The target is a zinc-binding dehydrogenase family protein from Mycobacterium.

Target sequence: MTAVPAGWALDTAAGVPLVFLTAFYGLSDLAGVRAGQKVLVHAAAGGVGMAAVQLARRWGLEVFATASRGKWDTLRAMGFDDDHIGDSRTLEFEEKFRQTTGGAGVDVVLNSLAGEFADASLRLLSPGGRFIEMGKTDIRDPQTIAEQYRGTGYRAFDLIEAGPDRIAQMLTELMTMFAAGALQPLPAKTFDVRRARQAYRFVSQARHIGKVVLTLSESDGLAGGTVVITGGTGMAGAVTARHVVSRHRAAHVMLVSRSGGRAHGISELADQLRDAGAGVSVVACDVADRDAVAALLAQVPPQYPLRGCFMPPGFSMTG

Starting minibinder: SLERVRRRVRLFRERADVVRDYVGEQQGAEPEMDITFKEKDGYLLMRADIRVNGVRVVVHGVAEL

Structure prediction before any mutation:
């Protein structure tokens, strides 16, 4: 709902608005899709891919999908018949989809594959088709592509280029579609926020179907209170701090480390938390010292009573 | 190593005791505290649930296994 501030790190690790915005912009604004057109969505079991499939179907497109074979049951559950599913690990989709389209090929490719897979996709496009590049590792020259592939419109993009006004418009349309039941949330793999490194590793290995969500199980009741985060200047501590403010409405966060205000990146983190509406205290404390911890707790502001303490994996604490 | 995990558990218990004592002082009554552990995907998740007079404070910890 939903103005679009840039503070979407962990709160938007739920990922639903971002992947739908990316697919919306690519299909609507860049490819100019119209009902009756054929679209090829690579990696259709991923977050952007699943969002693209839903939007494309809502807009009356015939959708072709690729994914690794281990994900094909997911595509079938999304309503694809076998004639519209291809293996993202071989080039067989080119001839298969040419046959399914009666030789015509597709009108739009939403691409995240590289190398010869991009080449096969370009060959599958009908004359004047649109190739929307979401990948970062094999960006081509648009003029060269147009010359080599019968006038194909090649466009790489980053969603940020759409600007805040257009992003807000697209969000409003998306939220209307979600409220009407025309779009469904994506399936999610959840990780406890204390395991943020594991979640980022999981995503970096491209093992997920849908999106990855960081949660904080069994931590209800943080709203309006102080949350103390020891080791709060390391990556796991910063992730935890942002999460408890954005998702659990902690009113005040105490970021505790041996370095206190000298910790790398602490001013930026504190500013982010304050922009999200929380008070922030930064305290130098050796949490191995029991009396130092007791003194730290005495600094909890009475108007924001203590509600939680977090001890993430060792990173900013000695031993 | 097992010794590292044991040290992390001991530290967690000690800090939970400090938090429990603080909450008890704030509330003027002795809190109940339940400590639970859950092993998941190479991590030990640790939780101390401190309750007194309708107030609840939770201490969270983690150790790599």
């Amino acid at each position: 709902m939903t103005a679009v501030p840039a503070g979407w790190a962990l709160d938007t690790a739920a990922g639903v608005p971002l992947v739908f915005l990316t697919a919306f912009y690519g299909l609507s604004d860049l490819a100019g899709v119209r009902a009756g057109q054929k679209v090829l969505v690579h990696a259709a079991a991923g977050g952007v891919g699943m969002a693209a499939v839903q939007l494309a179907r809502r807009w009356g497109l015939e959708v072709f999908a690729t994914a690794s074979r281990g994900k094909w049951d997911t595509l079938r559950a999304m309503g694809f018949d076998d004639d519209h599913i291809g293996d993202s690990r071989t080039l067989e989709f080119e001839e298969k989809f040419r046959q399914t389209t009666g030789g015509a090929g597709v009108d739009v490719v939403l691409n995240s594959l590289a190398g010869e897979f991009a080449d096969a996709s370009l060959r599958l496009l009908s004359p004047g088709g649109r190739f929307i590049e979401m990948g970062k590792t094999d960006i081509r020259d648009p003029q060269t592509i147009a010359e080599q592939y019968r006038g194909t419109g090649y466009r790489a993009f980053d969603l940020i280029e759409a600007g805040p006004d257009r992003i807000a418009q697209m969000l409003t349309e998306l939220m209307t579609m979600f409220a009407a039941g025309a779009l469904q949330p994506l399936p999610a793999k959840t990780f406890d926020v204390r395991r943020a490194r594991q979640a980022y590793r999981f995503v970096s290995q491209a093992r997920h179907i849908g999106k990855v969500v960081l949660t904080l199980s069994e931590s209800d009741g943080l709203a309006g209170g102080t949350v103390v985060i020891t080791g709060g200047t390391g990556m796991a501590g910063a992730v935890t701090a942002r999460h408890v403010v954005s998702r659990h409405r902690a009113a005040h966060v105490m970021l505790v480390s041996r370095s206190g205000g000298r910790a790398h990146g602490i001013s930026e983190l504190a500013d982010q938390l304050r922009d999200a509406g929380a008070g922030v205290s930064v305290v130098a404390c050796d949490v191995a010292d029991r009396d130092a911890v007791a003194a730290l707790l005495a600094q909890v502001p009475p108007q924001y009573p203590l509600r939680g303490c977090f001890m993430p994996p060792g990173f900013s604490m000695t031993g | 190593s097992l010794e590292r995990v044991r040290r992390r558990v001991r530290l967690f218990r000690e800090r939970a005791d400090v938090v429990r004592d603080y909450v008890g002082e704030q509330q003027g009554a002795e809190p109940e505290m339940d400590i639970t552990f859950k092993e998941k995907d190479g991590y030990l998740l640790m939780r101390a649930d401190i309750r007194v007079n309708g107030v609840r404070v939770v201490v969270h910890g983690v150790a790599e296994l």

Every structure and binding outcome here was computed; nothing was measured.

## Design 1: R8V, Y43N, V57K

In the starting binder, the first reference, helix residue R8 grazed the target's P312–G314 loop. On the binder's strands, Y43 lay against target R195 and Q198, and V57 against L306 and R307. Introducing all three replacements gave far looser predicted binding. No reliable pose emerged. Lysine near target R307 may have been repelled, but no single replacement could be blamed.

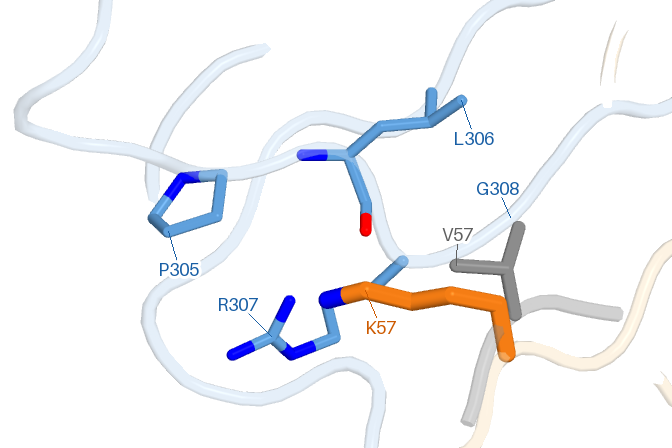
V57K overlaid on the reference pose by target L306 and R307, with the old side chain gray, the new one orange and target residues blue. Each close-up shows one of several predicted models, with close polar atoms joined by dashes; the description keeps to bonds found in a majority of the models.

## Design 2: Y22L, D41N, Y43Q

The binder's helical Y22 rested on target L297 and L306 and hydrogen-bonded to the L297 backbone. Its loop residue D41 formed a salt bridge with target R195, which Y43 also touched. Upon these replacements, the complex was predicted to form far less readily. Its arrangement was uncertain; losing two aromatic rings and a charge may have removed too much support.

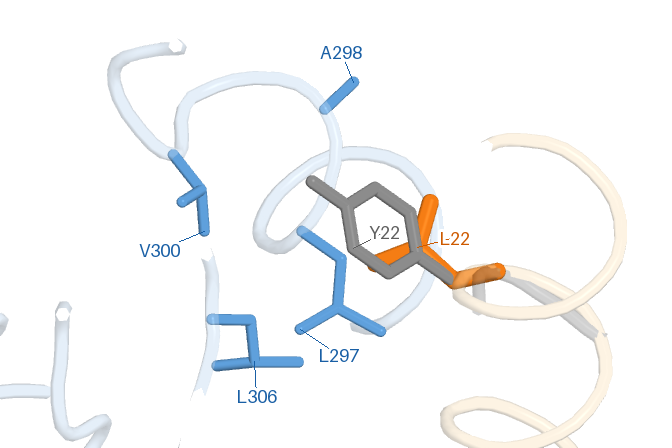
Y22L overlaid on the reference pose near target L297 and L306.

## Design 3: D17E

D17, on the binder's helix, had no lasting target contact. Predicted binding by the D17E variant resembled that of the reference. The longer glutamate found no partner either, which probably explains the tie. The reference stayed.

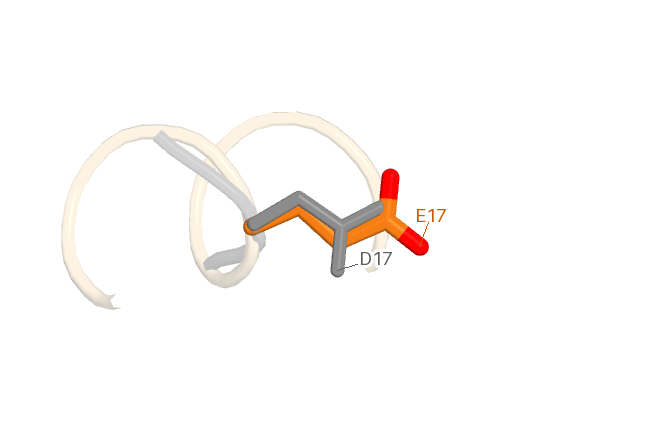
D17E, with no target residue near enough to draw.

## Design 4: V19L, Y22I, R47S

Binder helix residues V19 and Y22 met the target at C309 and at L297 and L306, respectively, while strand residue R47 hydrogen-bonded to the target's E218 backbone. The variant's modelled binding greatly underperformed the reference. It could not be placed reliably. Both helix positions stayed hydrophobic, so altered shape or lost hydrogen bonds may have been responsible.

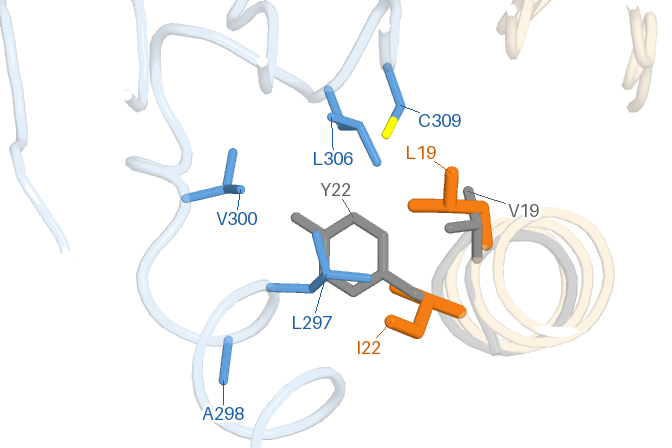
Y22I and V19L near target L297, L306 and C309.

## Design 5: Y43F

This replacement removed the hydroxyl from the binder ring lying against target R195 and Q198. The prediction was essentially no change in binding. F43 still met Q198, though no longer R195, suggesting that the hydroxyl contributed little. The starting binder remained the reference.

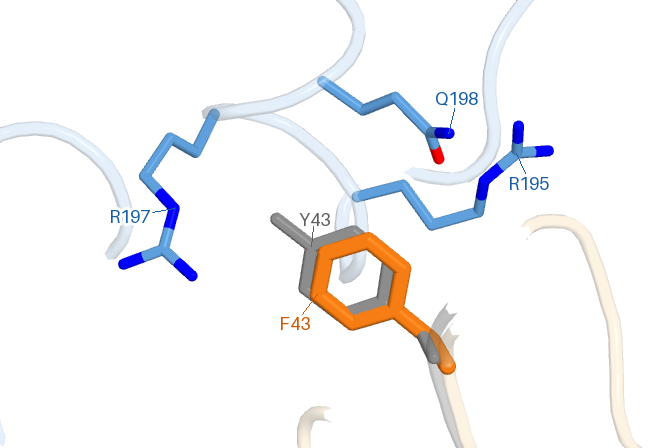
Y43F beside target R195 and Q198.

## Design 6: R56W, G61Q, V62W

On the binder's third strand, R56 brushed target R307, G61 brushed R194 and M311, and V62 sat against P312 and P313. With these replacements, modelled binding became much looser. There was no dependable pose. This strand paired backbone to backbone with the target, and the added bulk may have obstructed that close approach.

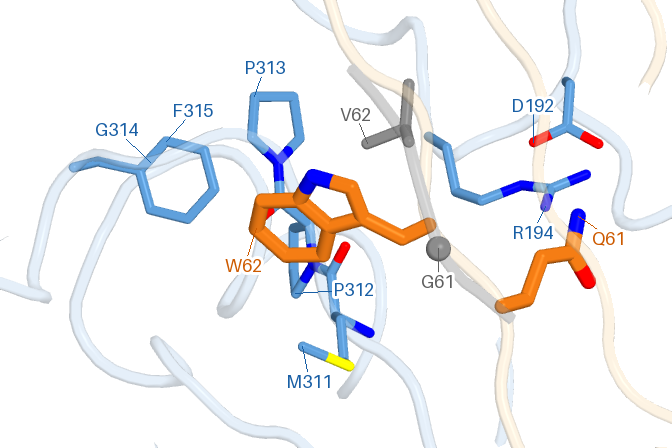
V62W and G61Q overlaid on the reference pose near target R194 and M311–P313.

## Design 7: D17E, K40E, Y43F

Binder D17 had no steady partner, Y43 touched target R195 and Q198, and K40, on the first strand, held a positive charge close to R195. Upon the three replacements, the complex was predicted to form more readily, and this design became the reference.

E40 formed a salt bridge with target R195, F43 kept both of tyrosine's contacts, and E17 remained free. Binder L45 also gained contact with target D192. Since D17E and Y43F had each been neutral alone, turning repulsion into attraction at position 40 was the likeliest explanation.

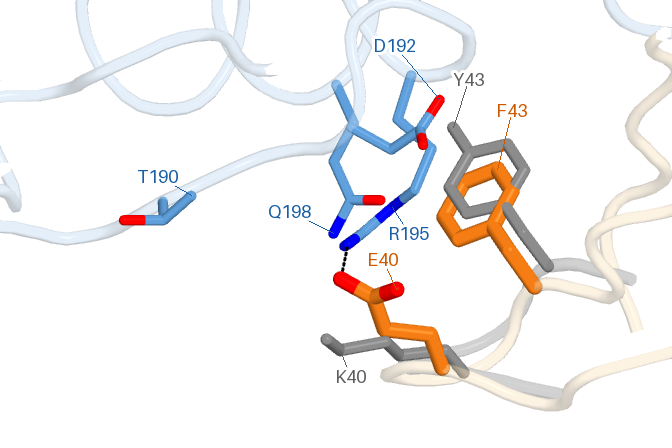
Y43F and K40E near target D192, R195 and Q198.

## Design 8: E40K

This replacement restored lysine where binder E40 had paired with target R195. Computed binding by the variant trailed that of the reference. K40 held no steady contact, binder D41 lost a salt bridge with target K189, and binder L45 left D192 and R194. This isolated position 40 and supported a preference for negative charge there, so E40 was kept.

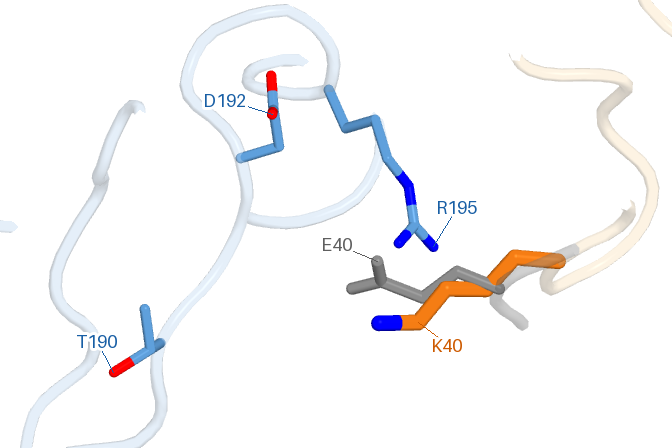
E40K near target D192 and R195.

## Design 9: R8E

In the reference, the binder's R8 leaned on target G314. The R8E variant's predicted binding paralleled the reference. E8 only skimmed target F315. Tolerance of a charge reversal suggested a peripheral position, and R8 stayed.

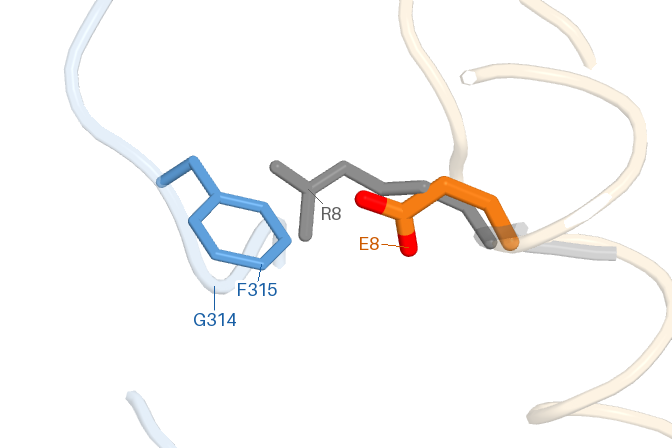
R8E by target G314 and F315.

## Design 10: F43Y

Binder F43, against target R195 and Q198, regained its hydroxyl. The modelled result was about the same binding. Y43 touched Q198, while binder E40 gained packing against R195. Either ring apparently served, and the reference kept F43.

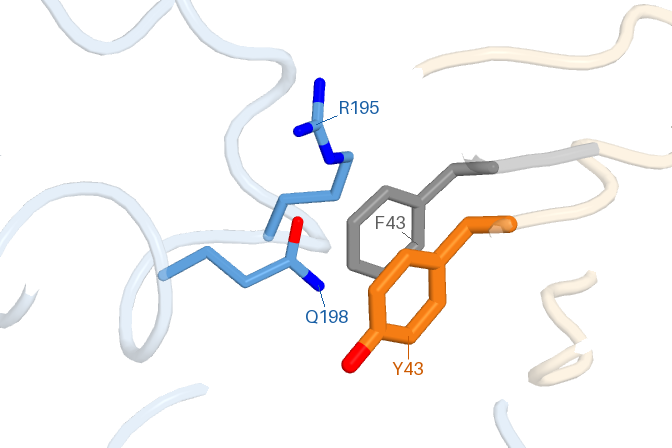
F43Y beside target R195 and Q198.

## Design 11: Y22I, M46D, V59N

Binder Y22 covered target L297 and L306. On the binder's strands, M46 made a backbone hydrogen bond to target R194, and V59 nestled against C309 and M311. Introducing these replacements loosened predicted binding sharply. No trustworthy pose remained. Polar groups at two hydrophobic positions could have disturbed the fold or the interface, and the loss of Y22 was again confounded with other changes.

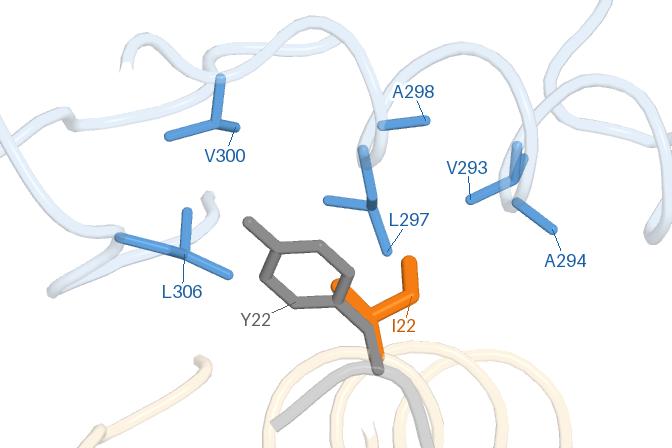
Y22I overlaid on the reference pose near target V293, L297 and L306.

## Design 12: R8K, E40D, R47Q

Binder R8 touched target G314, E40 paired with R195, and R47 lay against E218, hydrogen-bonding to its backbone. After these conservative or polar replacements, the complex was expected to form about as readily, leaving the reference unchanged.

D40 kept the salt bridge and Q47 hydrogen-bonded to E218. K8 lost steady contact, and binder D41 lost its pairing with target K189. At position 40, charge seemed to matter more than length.

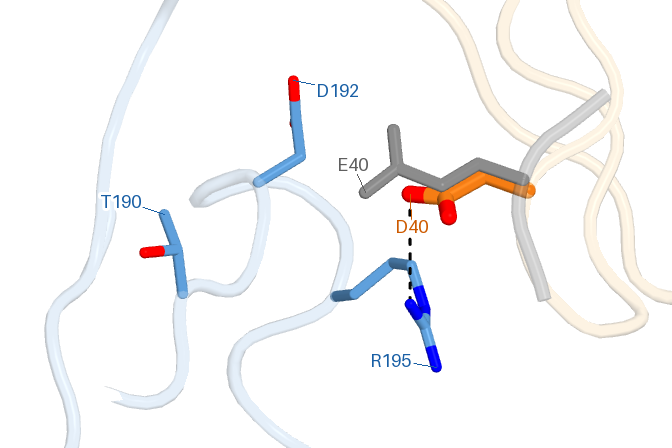
E40D near target D192 and R195.

## Design 13: V19T

In this reference, the binder's V19 only lightly touched target L297 and L306. Predicted binding by the V19T variant fell far behind that of the reference. The complex had no reliable arrangement. Such light contacts hardly explained the loss, but threonine swaps a methyl for a hydroxyl, which may have been costly in hydrophobic surroundings or weakened the helix's packing within the binder.

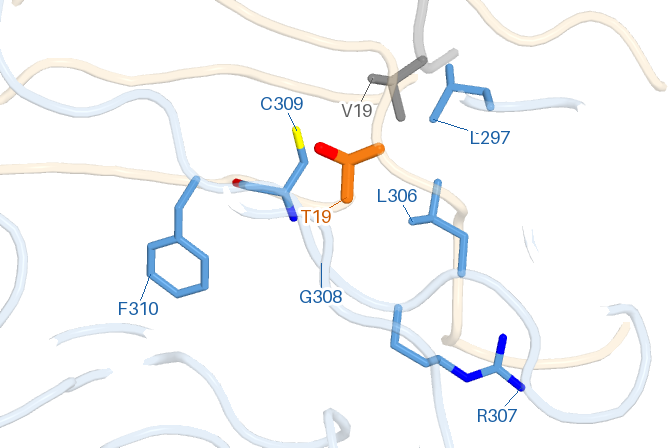
V19T overlaid on the reference pose near target L297, L306 and C309.

## Design 14: R15F

The binder's helical R15 hydrogen-bonded to the backbone of target V287 and A288 and lay along A288, R290, V293 and M311. The R15F variant's predicted binding greatly outperformed the reference, and it became the new reference.

F15 settled among target T230, V287, V293, C309 and M311, and binder L11 gained contact with V287, A288 and M311. The pose shifted: binder E40 and D41 lost their salt bridges with target R195, and D41 also lost K189. Burying an aromatic ring in this largely nonpolar pocket probably outweighed the lost polar contacts.

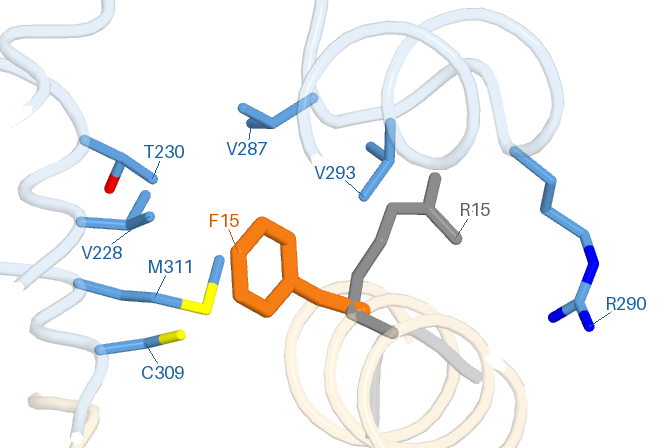
R15F among target T230, V287, V293, C309 and M311.

## Design 15: E17S

In the shifted pose, binder E17 formed a salt bridge with target R290. Replacing it with serine produced no appreciable change in predicted binding. S17 scarcely reached R290, but binder D21 took over the salt bridge, perhaps compensating, and binder L45 gained contact with target V212. E17 was retained.

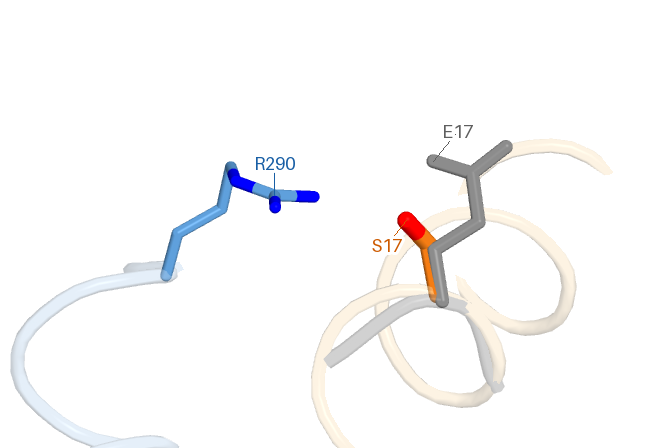
E17S beside target R290.

## Design 16: E32V

E32, on the binder's first strand, had no persistent target contact. Introducing E32V gave far looser modelled binding, and the reference stood. No dependable pose was found. Interface contacts did not explain this result; an effect on the binder's own fold was one possibility.

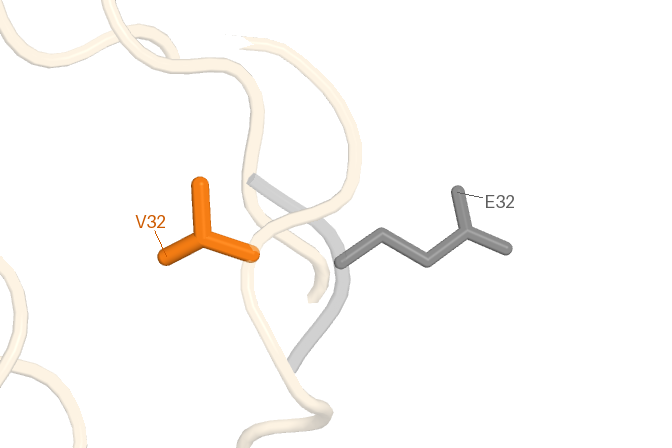
E32V overlaid on the reference pose, with no target residue near enough to draw.

## What the predictions favor

The best binder was design 14, carrying R15F, D17E, K40E and Y43F. Its interface was confidently modelled, and its predicted binding far exceeded that of the start.

Final sequence: SLERVRRRVRLFREFAEVVRDYVGEQQGAEPEMDITFKEEDGFLLMRADIRVNGVRVVVHGVAEL

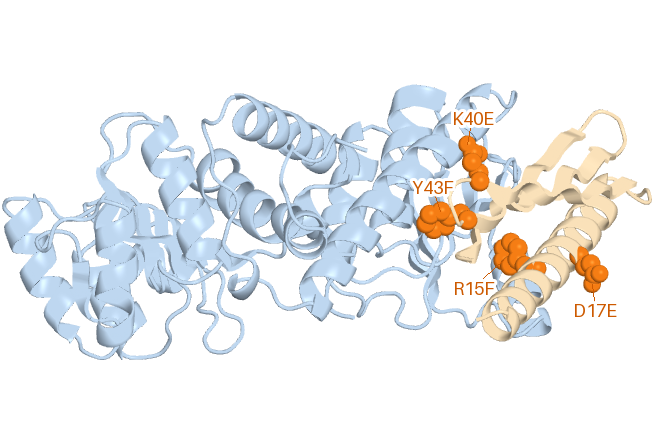
The final complex, with the target pale blue, the binder pale orange and side chains differing from the start as orange spheres.

The predictions favor a hydrophobic helix face beside a paired strand. On the binder's helix, F15 filled the pocket around target V287, V293 and M311, supported by L11. Binder V18 met target V293 and A294, V19 met C309, and Y22 covered L297 and L306. On the binder's third strand, V58, H60 and V62 made backbone hydrogen bonds with target C309 or M311, while V57 and V59 added nonpolar packing.

At the edge, the predictions favor an acid at binder position 40 and accept either phenylalanine or tyrosine at 43. Those preferences were established before the pose shifted; in the final model, E40 and D41 paired with target K211, and F43 lay against H208. Binder positions 8 and 17 tolerated the replacements tried alone.

The predictions argue against lysine at binder position 40, threonine at 19 and valine at 32. Replacing Y22, or adding bulk or polarity to the third strand, also looks risky, although those changes were only tested in combination with others.